Engineer: The target is a DUF512 domain-containing protein from Chloroflexota.
Target sequence: MPQPRRVTLVTSVMARPVIEQFAEDIRRTERLEVQVLPIVNKFFGEEVTVAGLLCGQDVLAALEESGNLGDLVLLPRVMLDNEGVRFLDDVTVEEFKARLPVRVEFVRNAQETIDAIRSLAAPTREATAPKVTVRIQAR
Starting binder, the first reference: MSEETIEKLLLVRIAEHFPVQKKLPKILKKAKEKGESDSTVKNVLKQIEKIPKFAEEAKEEFLKRRR

A model of the two together, with the target as the first chain:
């Protein structure tokens, strides 16, 4: 039986209250489950609550511990360097994606988040844009 | 998605600037301790520099939306 798909929104501790509100809007408008996953900064300490100073190892650990990630994990693009290649601890996006069994997208704003979520609802369209997205191969 | 939620997301981006500036010496100290390689320290400095620009972009968008 078809069930609502699930997405995971990775967020900072600071942004969590607003991301929870955004998640509720998404649940209503897109009719899917949304898990909000705030990442505690272990690299610098939990008092550092901003997304731009989260490292790849902390994010990976939280995602692995959480489980039940659904079909799409969305992360703040600000976590990556300007080139979009790596986290501040040198974990590369390629390594990050290879370690997760779920499609991963880095987003810059609310619109990009919605666009990525809507790509799940239109599966035939996804076949035409392969080169900028990470495909989950063995799934 | 409501306009109120969009504005709150922008305000959070603006607000992220303040904790980083307040804790900058502690952040830099920890970066040197944990990032023994020059690469990690350079990456951290670049992220610190980016946060004010990210906040400024959000401030500009927030002001445009109110008019």
């Amino acid at each position: 039986m078809p069930q609502p798909r699930r997405v995971t929104l990775v967020t900072s501790v600071m942004a969590r209250p607003v991301i929870e509100q955004f998640a509720e809007d998404i649940r209503r408008t897109e009719r899917l489950e949304v898990q909000v996953l705030p990442i505690v900064n272990k690299f610098f300490g939990e008092e550092v609550t901003v997304a731009g100073l989260l490292c790849g190892q902390d994010v990976l650990a939280a995602l692995e511990e959480s489980g039940n990630l659904g079909d799409l994990v969305l992360l703040p693009r600000v976590m990556l360097d300007n080139e979009g290649v790596r986290f501040l601890d040198d974990v590369t996006v390629e390594e990050f994606k290879a370690r997760l069994p779920v499609r991963v997208e880095f987003v810059r704003n609310a619109q990009e988040t919605i666009d990525a979520i809507r790509s799940l609802a239109a599966p035939t369209r996804e076949a035409t844009a392969p080169k900028v997205t990470v495909r989950i191969q063995a799934r | 998605m409501s306009e109120e939620t969009i504005e709150k997301l922008l305000l959070v981006r603006i607000a992220e600037h303040f904790p980083v500036q307040k804790k900058l010496p502690k952040i830099l100290k920890k970066a040197k301790e944990k990032g023994e390689s020059d690469s990690t320290v350079k990456n951290v400095l670049k992220q610190i520099e980016k946060i004010p620009k990210f906040a400024e972009e959000a401030k500009e968008e927030f002001l445009k939306r109110r008019r």
Every statement about binding here is inferred from computed structures; nothing has been measured. Trial 1 is R13→Y/K34→R/V44→H. In the reference, binder R13 on helix 1 sits near target R108, K34 in the loop between the helices lies against F43, and V44 on helix 2 rests on F44. How does the triple mutant fare?

Analyst: It is a poorer predicted binder, so the reference stays. The model finds no dependable placement for it, which leaves no new contacts to read. One possible reason is V44→H, which swaps a greasy side chain for a more polar one beside the target's F44, but the three mutations can't be separated.

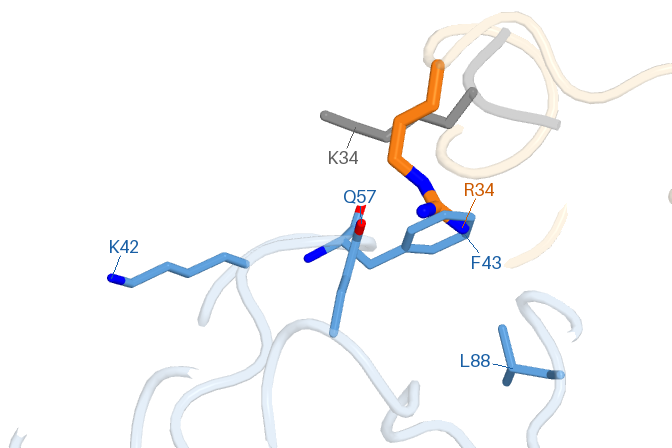
K34→R on the binder, laid onto the earlier design's pose, with the old side chain gray, the new one orange and target residues K42, F43, Q57 and L88 blue. Only one of the repeated predictions is pictured each time, with dashes for its possible hydrogen bonds; the description keeps to bonds found in a majority of the models.

Engineer: Trial 2 is E16→D/I27→V/Q47→D, on the same reference. On helix 1, E16 touches target M14 and V50 and hydrogen-bonds to the backbone of A51, while I27 fits against F44 and L53. On helix 2, Q47 hydrogen-bonds to the backbone of G52 and V78 and covers L88. Each replacement is smaller. Does that matter?

Analyst: Together they are expected to hurt, and the reference is unchanged. Again the predicted pose is too uncertain to give contacts. The shorter side chains may simply reach less of the target, though the trial can't say which of the three matters most.

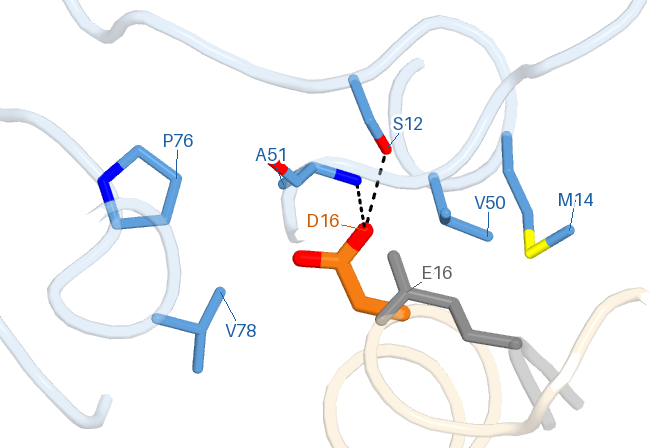
E16→D on the binder, with target residues S12, M14, V50, A51, P76 and V78.

Engineer: Trial 3 is L9→S/Q47→L/K50→A. L9, on helix 1, sits against target V18 and F22. Q47 has the contacts just described. K50, on helix 2, hydrogen-bonds to the backbone of V78 and L80 and lies along V78, despite having the like-charged R77 close by.

Analyst: This one scores below the reference, which stays in place, and the model offers no trustworthy pose. Leucine at 47 and alanine at 50 can't make side-chain hydrogen bonds, so the likely cost is the loss of those links to the target's backbone. L9→S may contribute too.

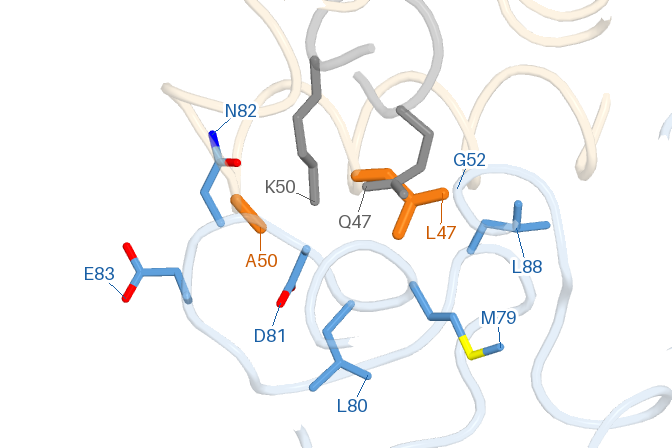
Q47→L and K50→A on the binder, laid onto the earlier design's pose, with target residues G52, M79, L80, D81, N82, E83 and L88.

Engineer: Trial 4 is E16→R/K34→N. E16 is the helix 1 residue that bonds to the backbone of target A51, and K34 is the loop residue against F43. One mutation reverses a charge and the other removes one.

Analyst: The pair is predicted to destabilize the complex, so the reference holds. No binding arrangement is predicted with confidence. Arginine is longer than glutamate and opposite in charge, so it may not replace E16's bond to A51, but K34→N changed at the same time.

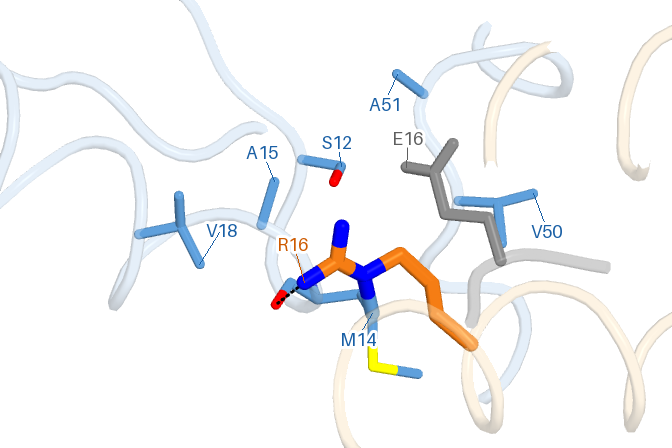
E16→R on the binder, with target residues S12, M14, A15, V18, V50 and A51.

Engineer: Trial 5 is P19→G/K34→P/F54→Y. P19, on helix 1, touches target M14; K34 touches F43; and F54, on helix 2, covers V78.

Analyst: It scores far above the reference and replaces it, so G19, P34 and Y54 are carried forward. G19 only grazes M14 and V50, P34 has no lasting contact, and Y54 still covers V78. Elsewhere, binder M1 reaches I114, K30 and E36 reach F43, and A31 loses most of its hold on F44. These modest shifts don't explain so large a predicted gain, and no single mutation can be credited.

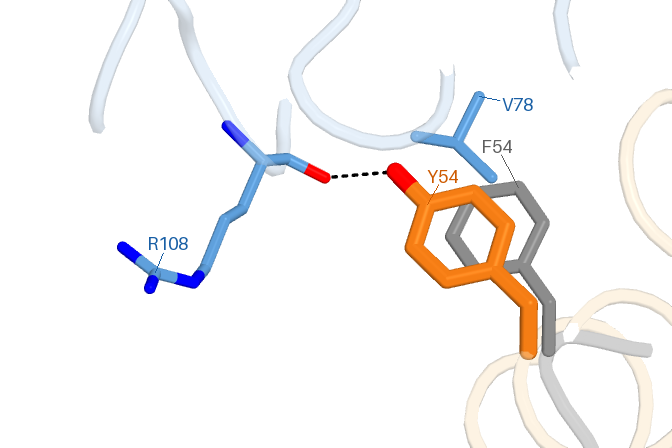
F54→Y on the binder, with target residues V78 and R108.

Engineer: Against that new reference, trial 6 is A31→K/T40→V. A31, on helix 1, is just within reach of target F44, and T40, on helix 2, rests on F43.

Analyst: The double mutant is a far poorer predicted binder, and the reference stays. Its pose can't be trusted. Lysine at 31 brings bulk and charge to a spot where a small side chain had sat near an aromatic ring, a plausible cause, though T40→V can't be ruled out.

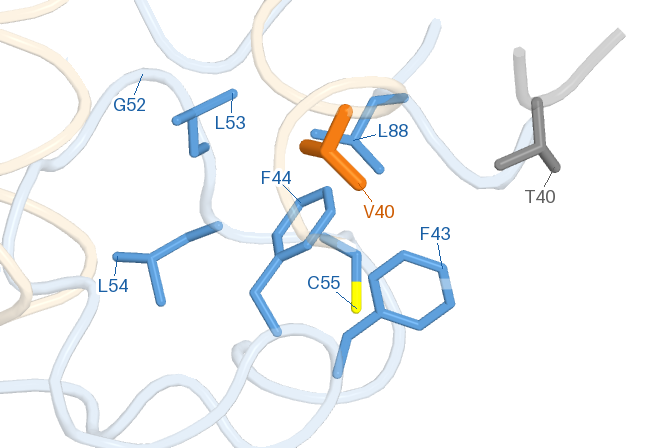
T40→V on the binder, laid onto the earlier design's pose, with target residues F43, F44, G52, L53, L54, C55 and L88.

Engineer: Trial 7 is K30→L/I51→T. K30, on helix 1, lies across target F43 and F44, and I51, on helix 2, touches G52. Leucine is greasier than lysine, and the neighbors at 30 are aromatic.

Analyst: Even so, the pair is expected to hurt badly, and the reference is kept. The prediction doesn't settle on a pose. Leucine lacks lysine's positive charge, which may be useful near the target's acidic E46 and E47. I51→T is an equally open suspect.

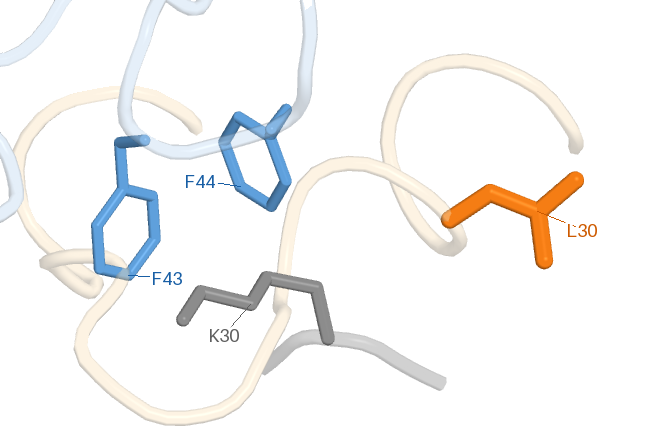
K30→L on the binder, laid onto the earlier design's pose, with target residues F43 and F44.

Engineer: Trial 8 is N43→V/K50→W/I51→Y, all on helix 2. N43 hydrogen-bonds to target D90 and to the backbone of L88, and also touches L88. K50 bonds to the backbone of V78 and L80, and I51 touches G52.

Analyst: The complex is predicted to be strongly destabilized, so nothing is carried forward. This time there are contacts to read. V43 keeps only its touch on L88. W50 stays on V78 and bonds to N82, while Y51 touches G52 and V78 and bonds to the backbone of G52. Q47, unmutated, loses its bond to G52 and its contact with L88. The new surface contact probably doesn't repay the lost hydrogen bonds.

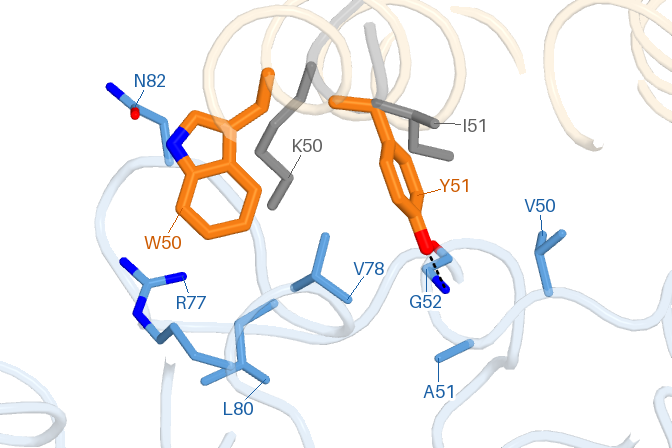
K50→W and I51→Y on the binder, with target residues V50, A51, G52, R77, V78, L80 and N82.

Engineer: Trial 9 is K26→R/I27→K/S37→R. On helix 1, K26 forms a salt bridge with target E47, and I27 is set among F44, V48 and L53. S37, in the loop, has no lasting contact.

Analyst: It scores far below the reference, which remains. No reliable pose emerges. K26→R keeps the positive charge, so the likelier problem is I27→K, which puts a charge among greasy target residues. That is an inference, since the three were tried together.

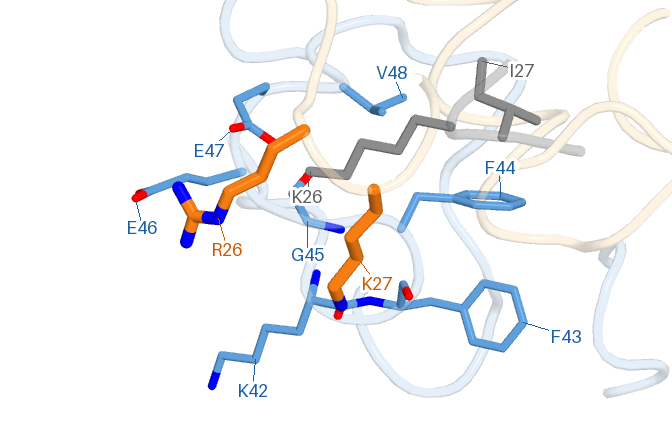
K26→R and I27→K on the binder, laid onto the earlier design's pose, with target residues K42, F43, F44, G45, E46, E47 and V48.

Engineer: Trial 10 is K30→E/Y54→Q. K30 lies on target F43 and F44, and Y54 covers V78.

Analyst: A much poorer predicted binder, with no confident placement, so the reference stands. A negative charge at 30 would sit near the target's E46 and E47 and may be repelled. The loss of the aromatic ring at 54 could also count.

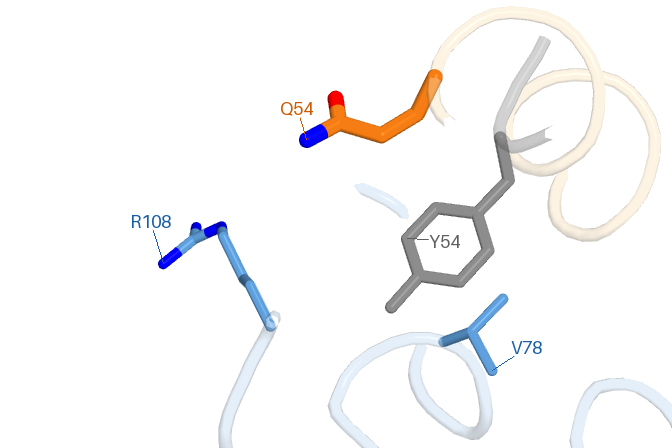
Y54→Q on the binder, laid onto the earlier design's pose, with target residues V78 and R108.

Engineer: Trial 11 is K8→E/S39→N. K8, on helix 1, touches target V18 and hydrogen-bonds to Q21. S39, at the start of helix 2, hydrogen-bonds to D90.

Analyst: The pair is expected to hurt, though less severely than the previous one, and the reference is kept. E8 retains both of K8's contacts. N39 merely comes near D90 without the bond, and M1 no longer reaches I114. The missing bond to D90 is the clearest likely cause.

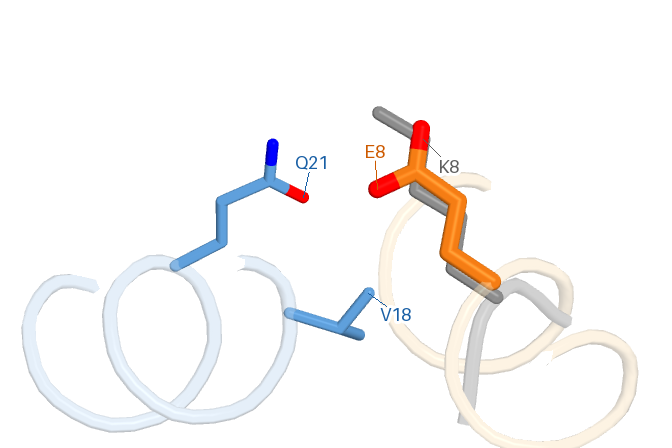
K8→E on the binder, with target residues V18 and Q21.

Engineer: Trial 12 is S2→R/A15→P/E16→F. S2, in the leading loop, uses its own backbone to hydrogen-bond to target D25. A15, on helix 1, is close to M14. E16 now bonds to S12 as well as to the backbone of A51, and touches M14 and V50.

Analyst: It scores far below the reference, so none of it is kept. R2 only approaches D25, P15 makes no lasting contact, and F16 holds on to V50 alone. K23 gains a bond to the backbone of E47, but M1 loses A110 and I51 loses G52. Phenylalanine's side chain can't hydrogen-bond as glutamate's does, which probably accounts for part of the drop.

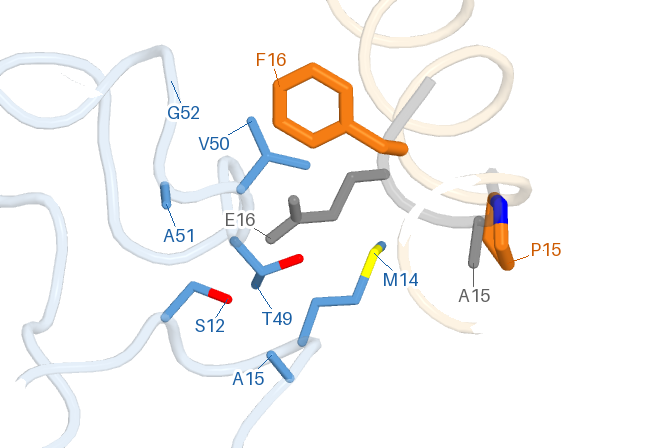
A15→P and E16→F on the binder, with target residues S12, M14, A15, T49, V50, A51 and G52.

Engineer: Trial 13 is V12→I/E16→S/Y54→K. V12, on helix 1, fits against target A15 and V18. E16 and Y54 have the contacts already given.

Analyst: The complex is predicted to be far less stable, and the reference doesn't change. I12 adds M14 to its contacts, and R13 gains a bond to the backbone of R108. But S16 touches only V50, K54 has no lasting contact, and L9, Q47 and I51 each lose one. The short serine probably can't replace glutamate's bonds, with the lost ring at 54 a second candidate.

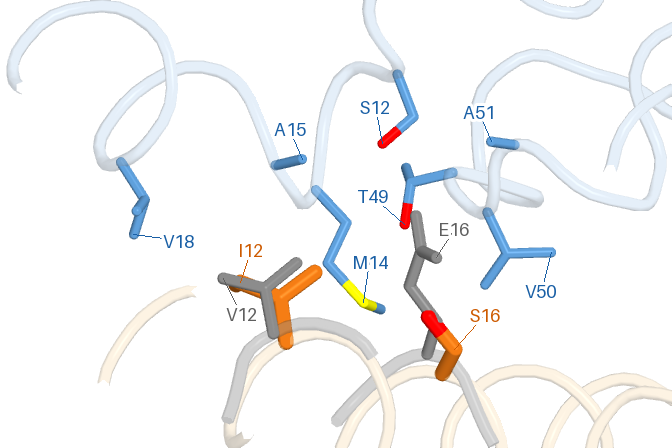
V12→I and E16→S on the binder, with target residues S12, M14, A15, V18, T49, V50 and A51.

Engineer: Trial 14 is V12→I/E36→Y/S39→D. V12 touches target A15 and V18, E36 in the loop touches F43, and S39 bonds to D90.

Analyst: This is a far poorer predicted binder, so the reference stays. I12 and Y36 keep the contacts of the residues they replace, but K30 loses F43. D39 now faces D90, and repulsion between two negative charges is the likeliest reason.

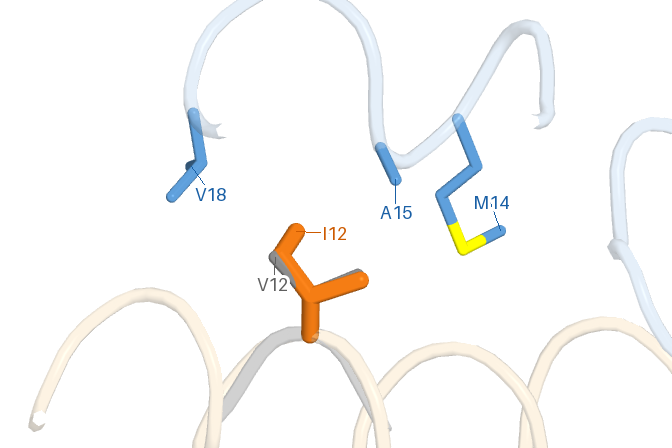
V12→I on the binder, with target residues M14, A15 and V18.

Engineer: Trial 15 is G19→Q/K30→R. G19, on helix 1, only grazes target M14 and V50, and K30 lies on F43 and F44.

Analyst: The pair is predicted to stabilize the complex, a plain gain, and becomes the reference. Q19 touches M14, V48 and V50 and hydrogen-bonds to both the side chain and the backbone of T49. R30 keeps both phenylalanines and adds a bond to the backbone of F43. V12 gains M14, while M1, T5 and L9 each lose a contact. The new polar bonds likely outweigh those losses, but the two mutations share the credit.

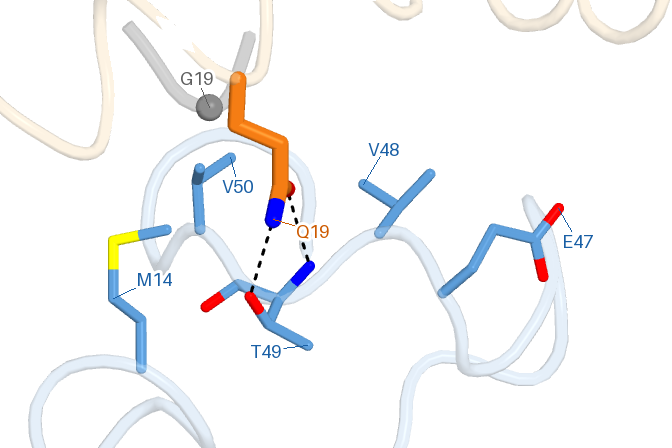
G19→Q on the binder, with target residues M14, E47, V48, T49 and V50.

Engineer: With Q19 and R30 in place, trial 16 is E16→H/I27→M/E36→D. E16 touches target M14 and V50 and bonds to the backbone of A51, I27 touches F44 and L53, and E36 touches F43.

Analyst: It scores far below the reference, which is retained. H16 still touches M14 and V50 but lacks the bond to A51. M27 even adds V48, D36 keeps F43, and V20 loses V50. The missing bond at 16 is the most visible loss, though it may not explain the whole drop.

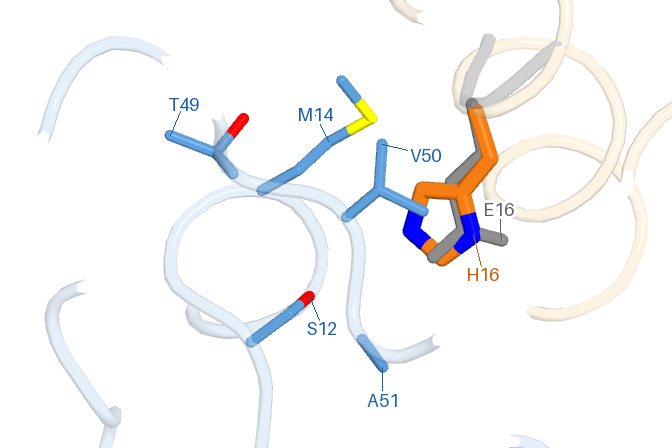
E16→H on the binder, with target residues S12, M14, T49, V50 and A51.

Engineer: Which design stands as the overall best, and what does this target want from a binder?

Analyst: The best is the product of trial 15, predicted to bind far better than the start, from which it differs by P19→Q/K30→R/K34→P/F54→Y.
Final binder: MSEETIEKLLLVRIAEHFQVQKKLPKILKRAKEPGESDSTVKNVLKQIEKIPKYAEEAKEEFLKRRR

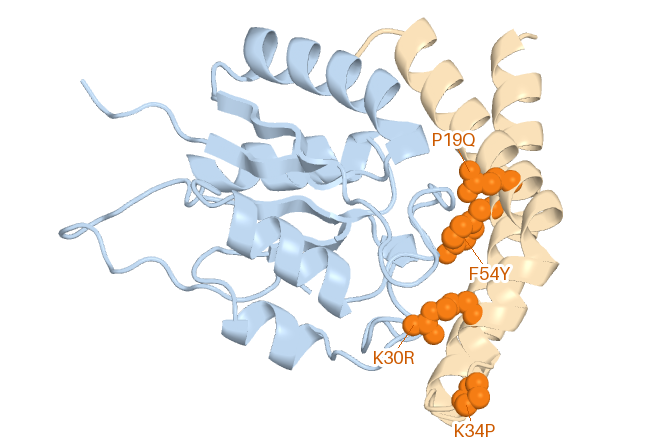
The whole final complex, target pale blue and binder pale orange, with the side chains that differ from the start shown as orange spheres.

The predictions favor two helices that combine greasy contact with hydrogen bonds to the target's backbone. On helix 1, keep glutamate at 16: D, R, F, S and H all appear in losing trials, and where a pose can be read, the bond to A51 is gone. Glutamine at 19 suits the stretch from V48 to V50. Position 30 favors a positive charge, with arginine in the best design and L and E in losing ones. Keep isoleucine at 27, beside F44 and L53, since V, K and M all came with losses.

On helix 2, keep N43, Q47 and K50 for their bonds to L88, G52, V78 and L80, and a small serine at 39 to bond with D90. An aromatic ring at 54 suits V78. The loop residue at 34 seems to need no contact of its own.

What to avoid is charge among the greasy residues, negative charge facing D90 or near E46 and E47, and trading hydrogen bonds for bulk. Most of these mutations were tried in groups, so each lesson is a lean in the predictions, not a proven rule.